# Fitting a helical minibinder to Vibrio flavodoxin

How can one small protein cover exposed hydrocarbon while also satisfying the charges around it? This site on Vibrio flavodoxin sets isoleucine, leucine and methionine side chains among glutamates, histidines and an arginine, so a binder must suit both kinds of surface. All structures and binding changes described here are computational predictions, not experimental observations.

Target sequence: MTSCTPTIVAIKNQWLHQQVEVEHPTPESLRGREIYQSLSAAQTVHAFVPDSVVLSENELYLVDFHRLTILFAMMQAKRIRDKSAQAELLEFFAQIILSKPCELYVGFSDGQPCAAAMLTEHDQEWLISDCVMLPNSRFARQHDLVNAIVAHKSSYCENPKTVWLETSQE

Starting binder: NKMAIAALSRLLPRYKYEYEKEAKDPNGDPEQVQYLRDVLIDLGEFYIELKEEEKEKEKKEGKEGNN

This is the structural model for those sequences.
């Protein structure tokens, strides 16, 4: 069976893998990387078709401050119930250094973080991955979150040829 | 909340060490020094905010059961 996983998925995984390749990584972040790899391996990827033009002001923010990276990490940790694994996954994401080609997004509802996802850009394609959502009044479904991210990036960048979505079974 | 406070308690000393090492290095990169300074300021302030938030939560939770 030939299954063509888009190259952009490997680019995102390599970018994350490399984040703990620093002089003094914490043991927690190294174990967090292993946890992430297990989560990522259980996911599938498919093309995403954005809604027609919908320009609305959502409380969705590109992470461009270091404290927003901590909020992003807190959201990502909620993917796991085991508290020890939560802490390790949180530390893995919390030590991310912001750099191309991956971007981090956090969505808010009533002043509280309620959603998070990554966007990776490569060769005129975008990959949305690692979507996390809490019950909230802003994003009813994962589709709504992904659509909001695509619309946000399209407002200041050229549209991609393809948008990919990597997610847990759908 | 508490997990983020714990992670920051480990990350801030690491960034402080890296900042001081780079800042004292005669061949140090000024852009890296500025980056690490910015990280320390932003995450340090956030760490304090999270700890104050947790302290206020504990005050409210203890208020009715303790006197």

The binder meets the site with two helices. The first runs past target A87, M74 and A94 toward E23, while the second covers target H66, R67 and I70. Mutations always refer to the binder. Each mutant is built from and compared with the current lead, the best design so far.

## Helix 1 and the aspartate on helix 2

Q: Does the mutant with A7->M and D42->Q bind more tightly than the starting design?

A: No, less tightly, the model predicts. Binder D42 forms a salt bridge with target R67 and hydrogen bonds to the backbone of target H66 and R67, while binder A7 only grazes target L90 and E91. The mutant cannot be placed reliably. Lost charge at 42 or added bulk at 7 could be responsible.

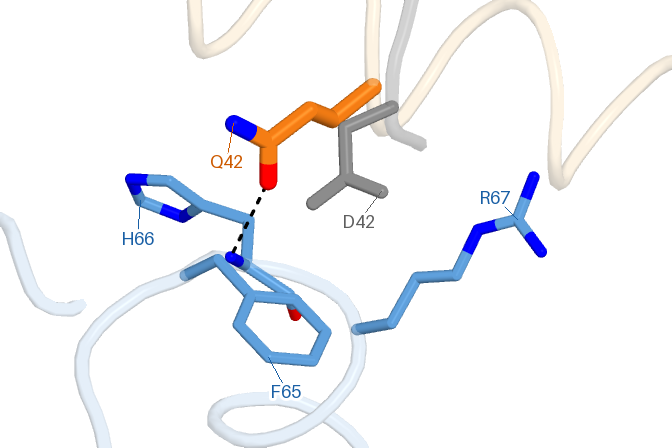
D42->Q beside target F65, H66 and R67, with the old side chain gray, the new one orange and target residues blue. Dashes in these pictures mark polar contacts in a single prediction; the text counts only contacts that most of the models share.

Q: What is the expected affinity change for M3->E?

A: A decrease. Binder M3, early in helix 1, rests against target K83, Q86 and A87. Glutamate might seem a natural partner for that lysine, but no dependable pose emerges to support such a pairing or explain the loss.

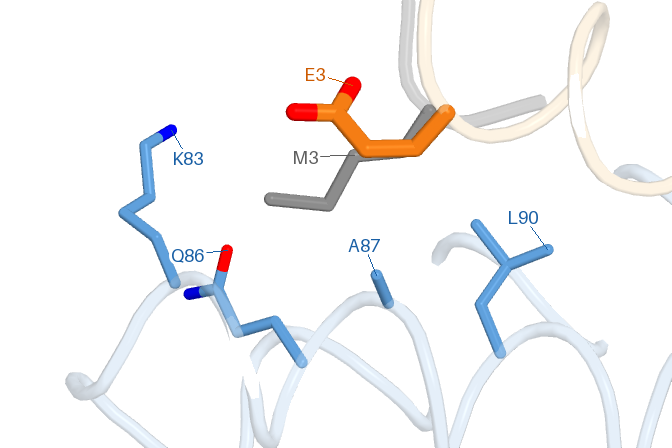
M3->E near target K83, Q86, A87 and L90.

Q: Is the M3->L mutant a weaker or stronger partner for the target?

A: Neither, by prediction. Leucine keeps the contacts with target Q86 and A87 but gives up K83, and binder R14 gains a contact with target V22. The starting design remains the current lead.

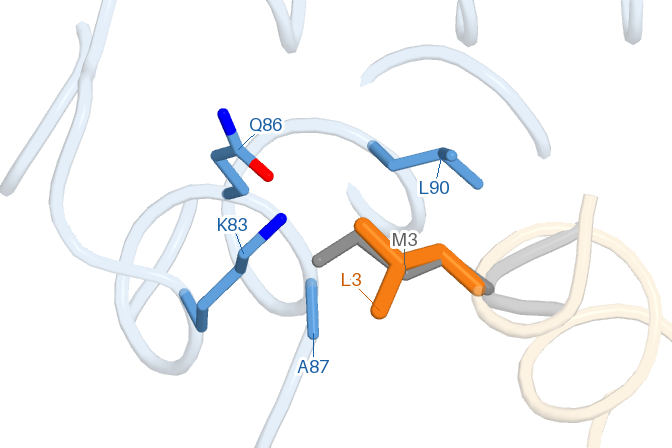
M3->L near target K83, Q86, A87 and L90.

Q: Do L11->I and E18->Q together make the binder hold more tightly?

A: Yes, more tightly in the model. Midway along helix 1, I11 keeps leucine's contacts with target A94 and Q95 and adds E91. Q18 brushes target V22, whereas E18 has no steady partner. Elsewhere, binder Y17 gains a hydrogen bond to target E23, and binder Y35 gains one to the backbone of target L98. Better packing or less negative charge near an acidic loop may help. Both mutations enter the current lead.

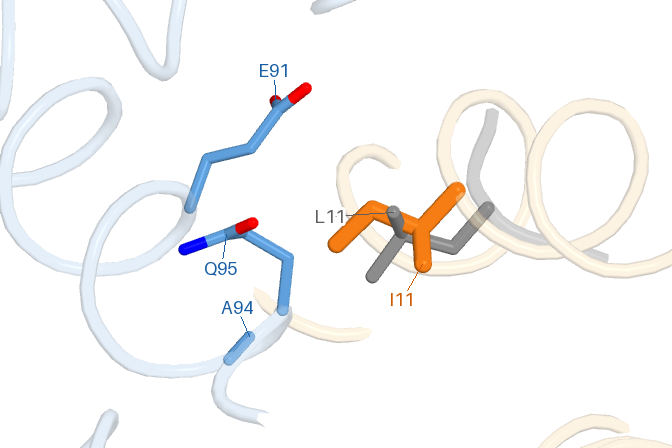
L11->I against target E91, A94 and Q95.

Q: How is affinity expected to change with M3->V, R10->K and E49->D?

A: A large decrease is predicted. In the current lead, R10 forms salt bridges with target E28 and E91, E49 pairs with target R67, and M3 lies against the target helix around A87. The mutant has no reliable pose. Every charge is preserved but each side chain is shorter, suggesting that reach and geometry matter.

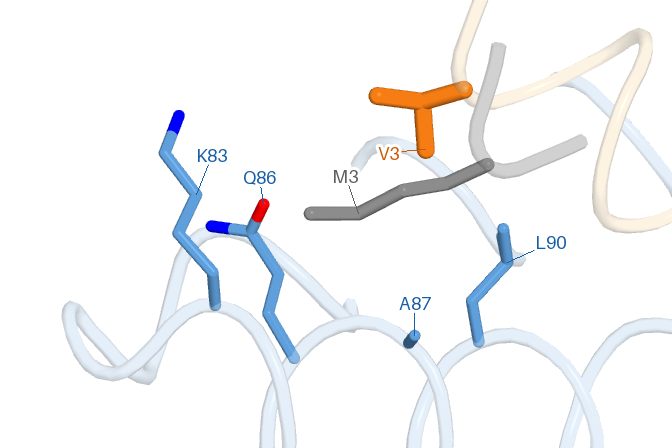
M3->V near target K83, Q86, A87 and L90.

Q: Do A4->F, Y15->I and D42->W make a weaker or stronger partner?

A: Far weaker, the prediction suggests. Beforehand, binder A4 touches target M74, Y15 contacts target I97 and the Q95 backbone, and D42 grips target H66 and R67. No convincing pose remains. Tryptophan cannot replace aspartate's salt bridge, and the new rings may crowd the interface, but the effects cannot be separated.

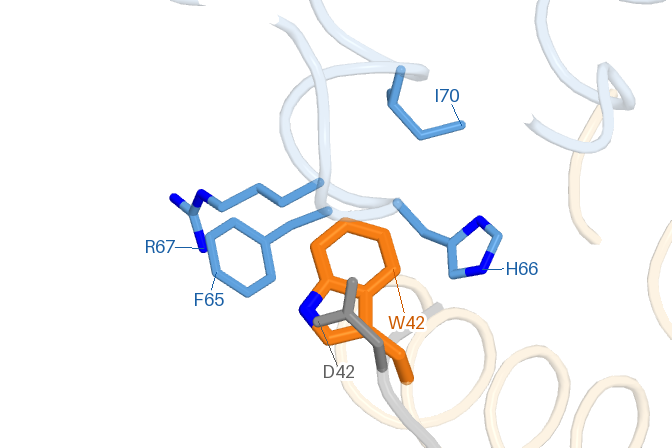
D42->W beside target F65, H66, R67 and I70.

## Around target I97, and the binder's ends

Q: Does the mutant with M3->N, Y35->K and V39->I bind more tightly than the current lead?

A: Yes, its computed binding is tighter. On helix 2, I39 keeps valine's contact with target H66 and also reaches I97. K35 preserves tyrosine's contact with target I97 and its hydrogen bond to the L98 backbone. N3 retains only target A87. Isoleucine's extra carbon plausibly fills a gap, though no mutation is tested alone. All three are carried forward.

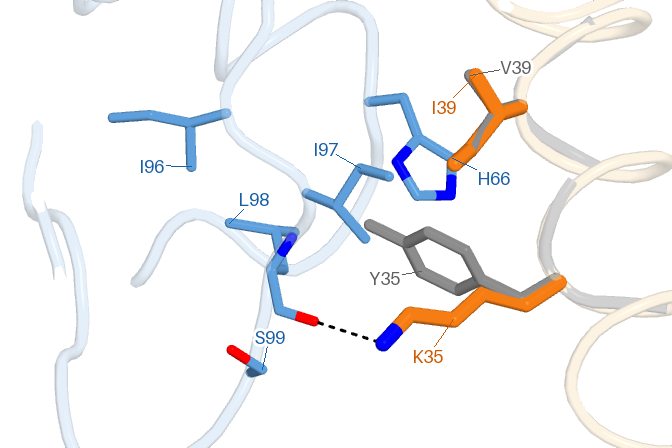
Y35->K and V39->I near target H66, I97 and L98.

Q: What affinity change should we expect from K63->I and G65->P?

A: None to speak of is predicted. Both positions lie in the binder's terminal loop, with no steady target contact before or after. Neither mutation is kept.

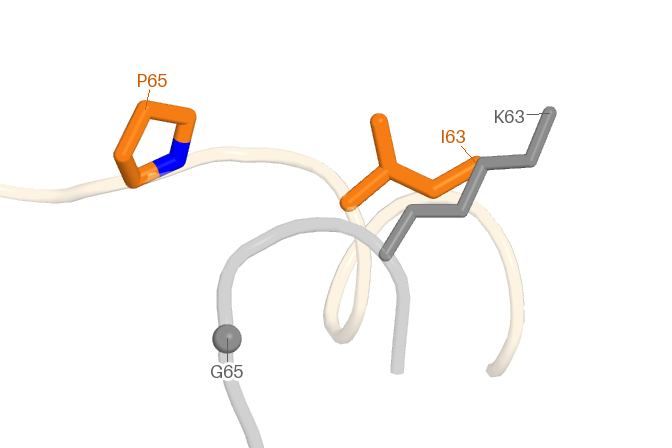
K63->I and G65->P, with no target residue close enough to draw.

Q: Is the mutant with I11->L and Y15->I a weaker or stronger partner?

A: Apparently neither, in the model. L11 touches the same target residues as I11, namely E91, A94 and Q95. I15 loses tyrosine's contact with target I97 and its hydrogen bond to the Q95 backbone, which hints that these bring little net benefit. The current lead stays.

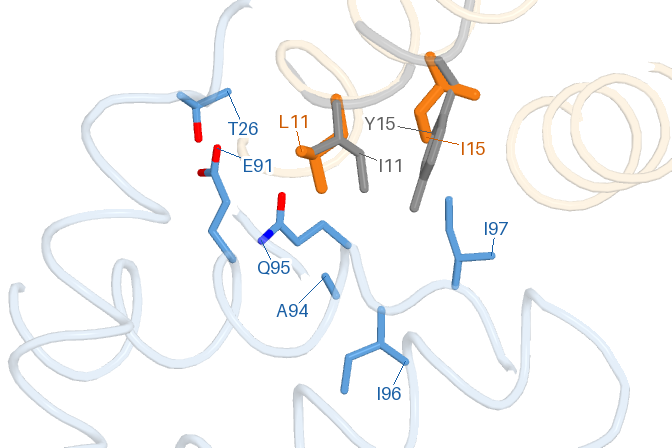
I11->L and Y15->I near target E91, A94, Q95 and I97.

Q: Is binding tighter with R14->I, Y17->H and I39->Q?

A: No, it is predicted to be much looser. In the current lead, R14 lies against target V22, Y17 contacts target E23 and H24, and I39 spans target H66 and I97. The mutant cannot be positioned with confidence. Shorter side chains may lose the target loop, and a polar amide may suit position 39 poorly.

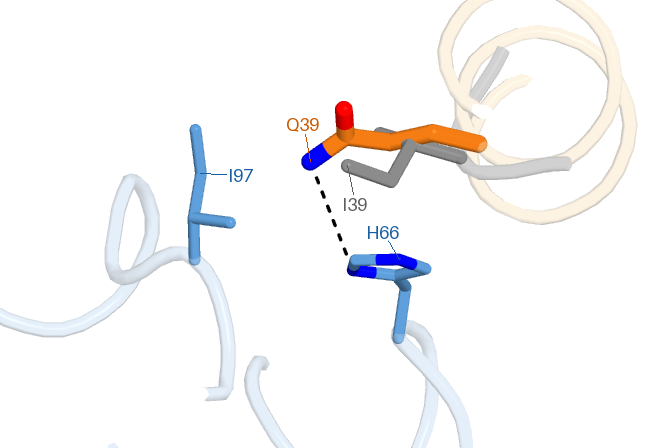
I39->Q beside target H66 and I97.

Q: What is the expected affinity change for Y15->F?

A: An increase. Removing the hydroxyl removes the hydrogen bond to the target Q95 backbone, but the ring now nestles against both Q95 and I97. This single mutation earns the credit and joins the current lead. A hydroxyl must shed water to enter an interface, and here its hydrogen bond may not repay that cost.

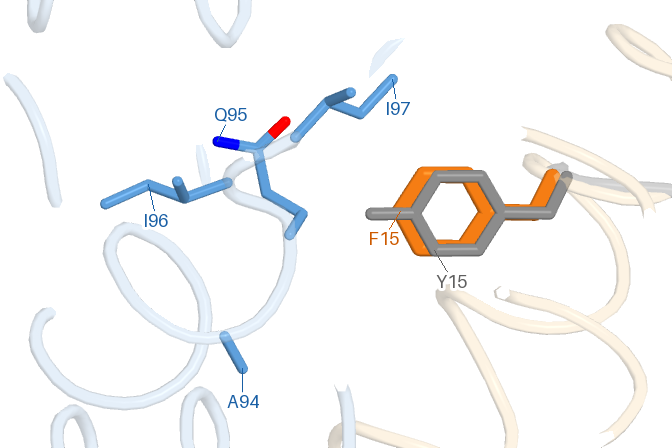
Y15->F beside target A94, Q95, I96 and I97.

Q: Does N3->D give a weaker or stronger partner?

A: Neither, as computed. Aspartate touches target A87 just as asparagine does, while binder D42 loses its packing against target R67. Since an acid is tolerated here, charge alone seems an incomplete explanation for the earlier M3->E result. The current lead keeps N3.

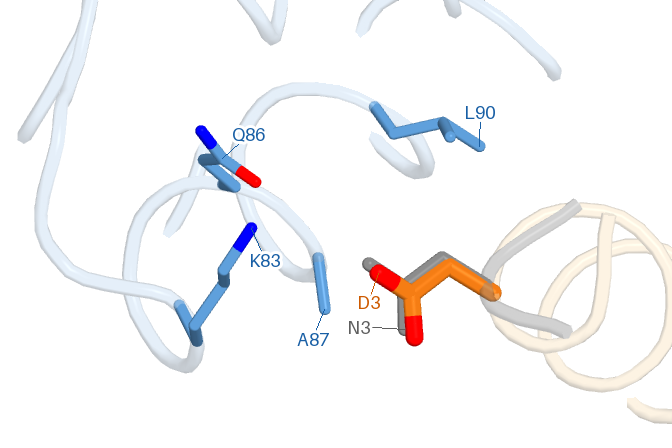
N3->D near target K83, Q86, A87 and L90.

## The charged rims and the surface between them

Q: Does the mutant with R10->D, D38->T and E49->M bind more tightly?

A: No, far less tightly, according to the model, which finds no trustworthy pose. An acid replaces the arginine that pairs with target E28 and E91, probably turning attraction into repulsion. Methionine also cannot reproduce the salt bridge from binder E49 to target R67. Binder D38 has only a glancing contact with target H66 to lose.

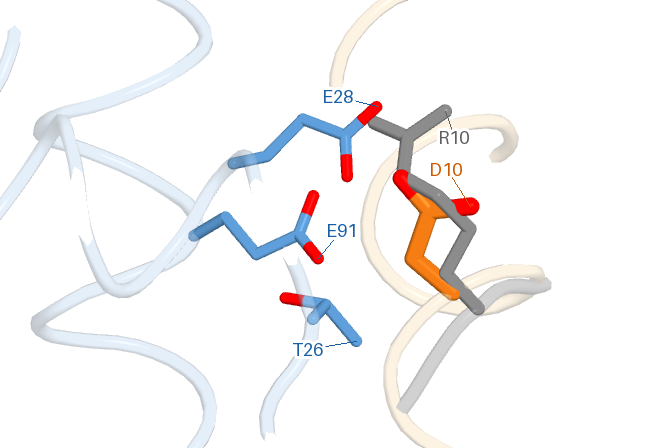
R10->D near target T26, E28 and E91.

Q: What change in affinity is expected from R10->W, R14->M and L43->E?

A: A large decrease. Binder R10 pairs with target E28 and E91, R14 leans on target V22 and H24, and L43 covers target H66 and I70. Their replacements cannot be placed reliably. Removing positive charges near an acidic surface and putting a carboxylate against hydrocarbon are both plausible penalties.

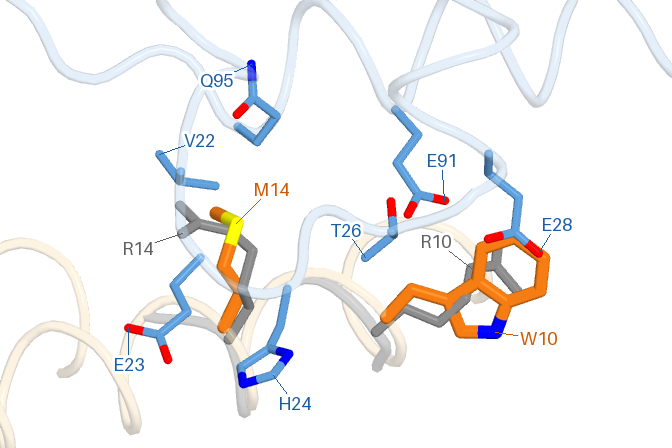
R10->W and R14->M near target V22, H24, E28 and E91.

Q: Is the mutant with K21->H, Q32->M and L36->F a weaker or stronger partner?

A: Much weaker, it appears from the prediction. Binder K21 forms a salt bridge with target E23, while Q32 and L36 skim target I97. None of the replacements makes a steady contact. The binder shifts, and its D42 loses the hydrogen bonds to the backbone of target H66 and R67. Mutations at the margins can evidently disturb contacts elsewhere.

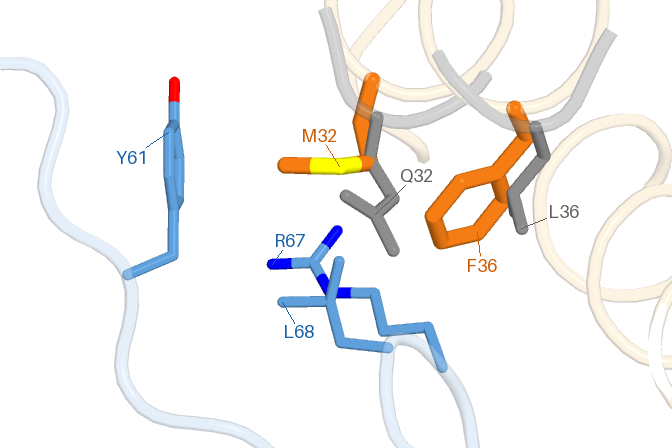
Q32->M and L36->F on superimposed binders, with target Y61, R67 and L68.

Q: Do N3->M, I11->L and F15->Y tighten binding?

A: No, they are predicted to loosen it. M3 regains target K83 and Q86, L11 keeps isoleucine's partners, and Y15 trades packing against target Q95 for the backbone hydrogen bond. Restoring the hydroxyl reverses a mutation that helps on its own, making it the likeliest cause. More contacts need not mean a better design.

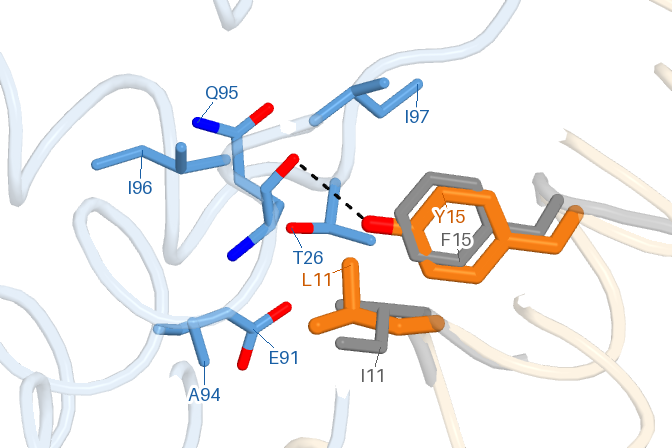
I11->L and F15->Y near target E91, A94, Q95 and I97.

Q: What is the expected effect on affinity of N1->I, Y17->E and Q18->F?

A: A steep drop. Binder N1 and Q18 only brush target M74 and I97, respectively, but Y17 hydrogen bonds to target E23 and lies against E23 and H24. The mutant has no credible pose. Glutamate at 17 removes the ring and may repel target E23, although the other mutations could contribute.

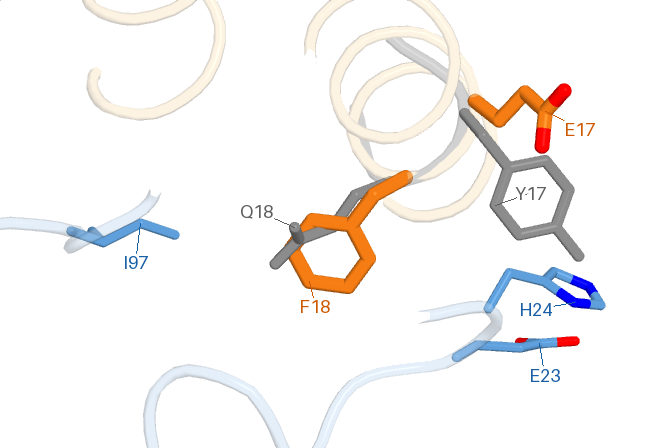
Y17->E and Q18->F near target E23, H24 and I97.

Q: Do N3->A and D42->P make a weaker or stronger partner?

A: Weaker, in the model. A3 leaves target A87 and just grazes L90. P42 keeps only target F65, losing aspartate's hydrogen bonds and salt bridge, and binder E45 also loses its bridge to target R67. Proline lacks the carboxylate and may distort helix 2, so it is the more probable cause.

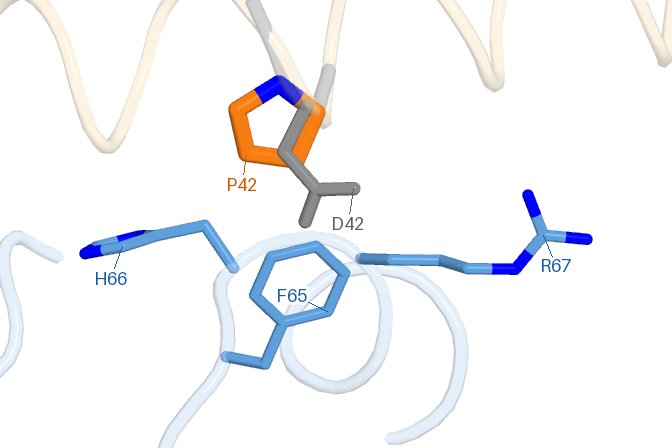
D42->P beside target F65, H66 and R67.

## The interface as a whole

The best design is the current lead reached with Y15->F. It also carries M3->N, L11->I, E18->Q, Y35->K and V39->I. It is predicted to bind far better than the starting design, and its interface is modelled with confidence.

Final binder: NKNAIAALSRILPRFKYQYEKEAKDPNGDPEQVQKLRDILIDLGEFYIELKEEEKEKEKKEGKEGNN

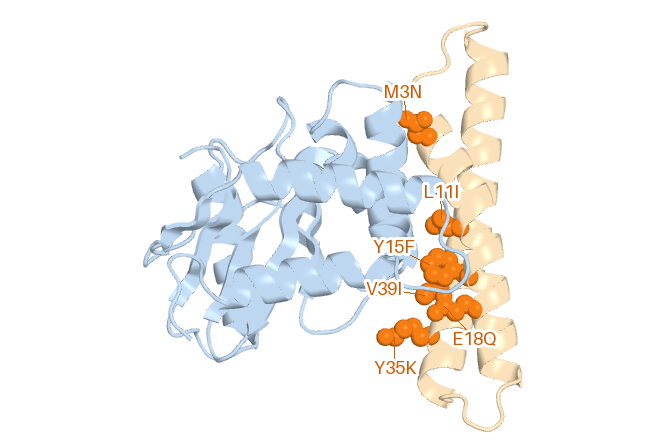
The final complex, with the target pale blue, the binder pale orange and side chains that differ from the start shown as orange spheres.

The predictions favor a nonpolar centre. Binder F15 and I39 meet target I97, I11 meets target A94, and L8, L43 and F46 cover target I70. The clearest preference is for phenylalanine over tyrosine at 15. Isoleucine at 11 and 39 is supported only in combinations, and leucine may serve equally well at 11.

Around that centre, the favored designs match the target's polar groups. Binder R10 reaches target E28 and E91, Y17 and K21 engage target E23, and K35 bonds to the target L98 backbone. Binder D42, E45 and E49 surround target R67, with D42 also holding the neighbouring backbone. Position 3 accepts several side chains, though glutamate fares poorly, and positions 63 and 65 seem to matter little.

Mostly on the evidence of combined mutations, the predictions argue against shortening or removing the salt-bridging side chains, placing acids at binder positions 10, 17 or 43, making 39 polar, and replacing the aspartate at 42.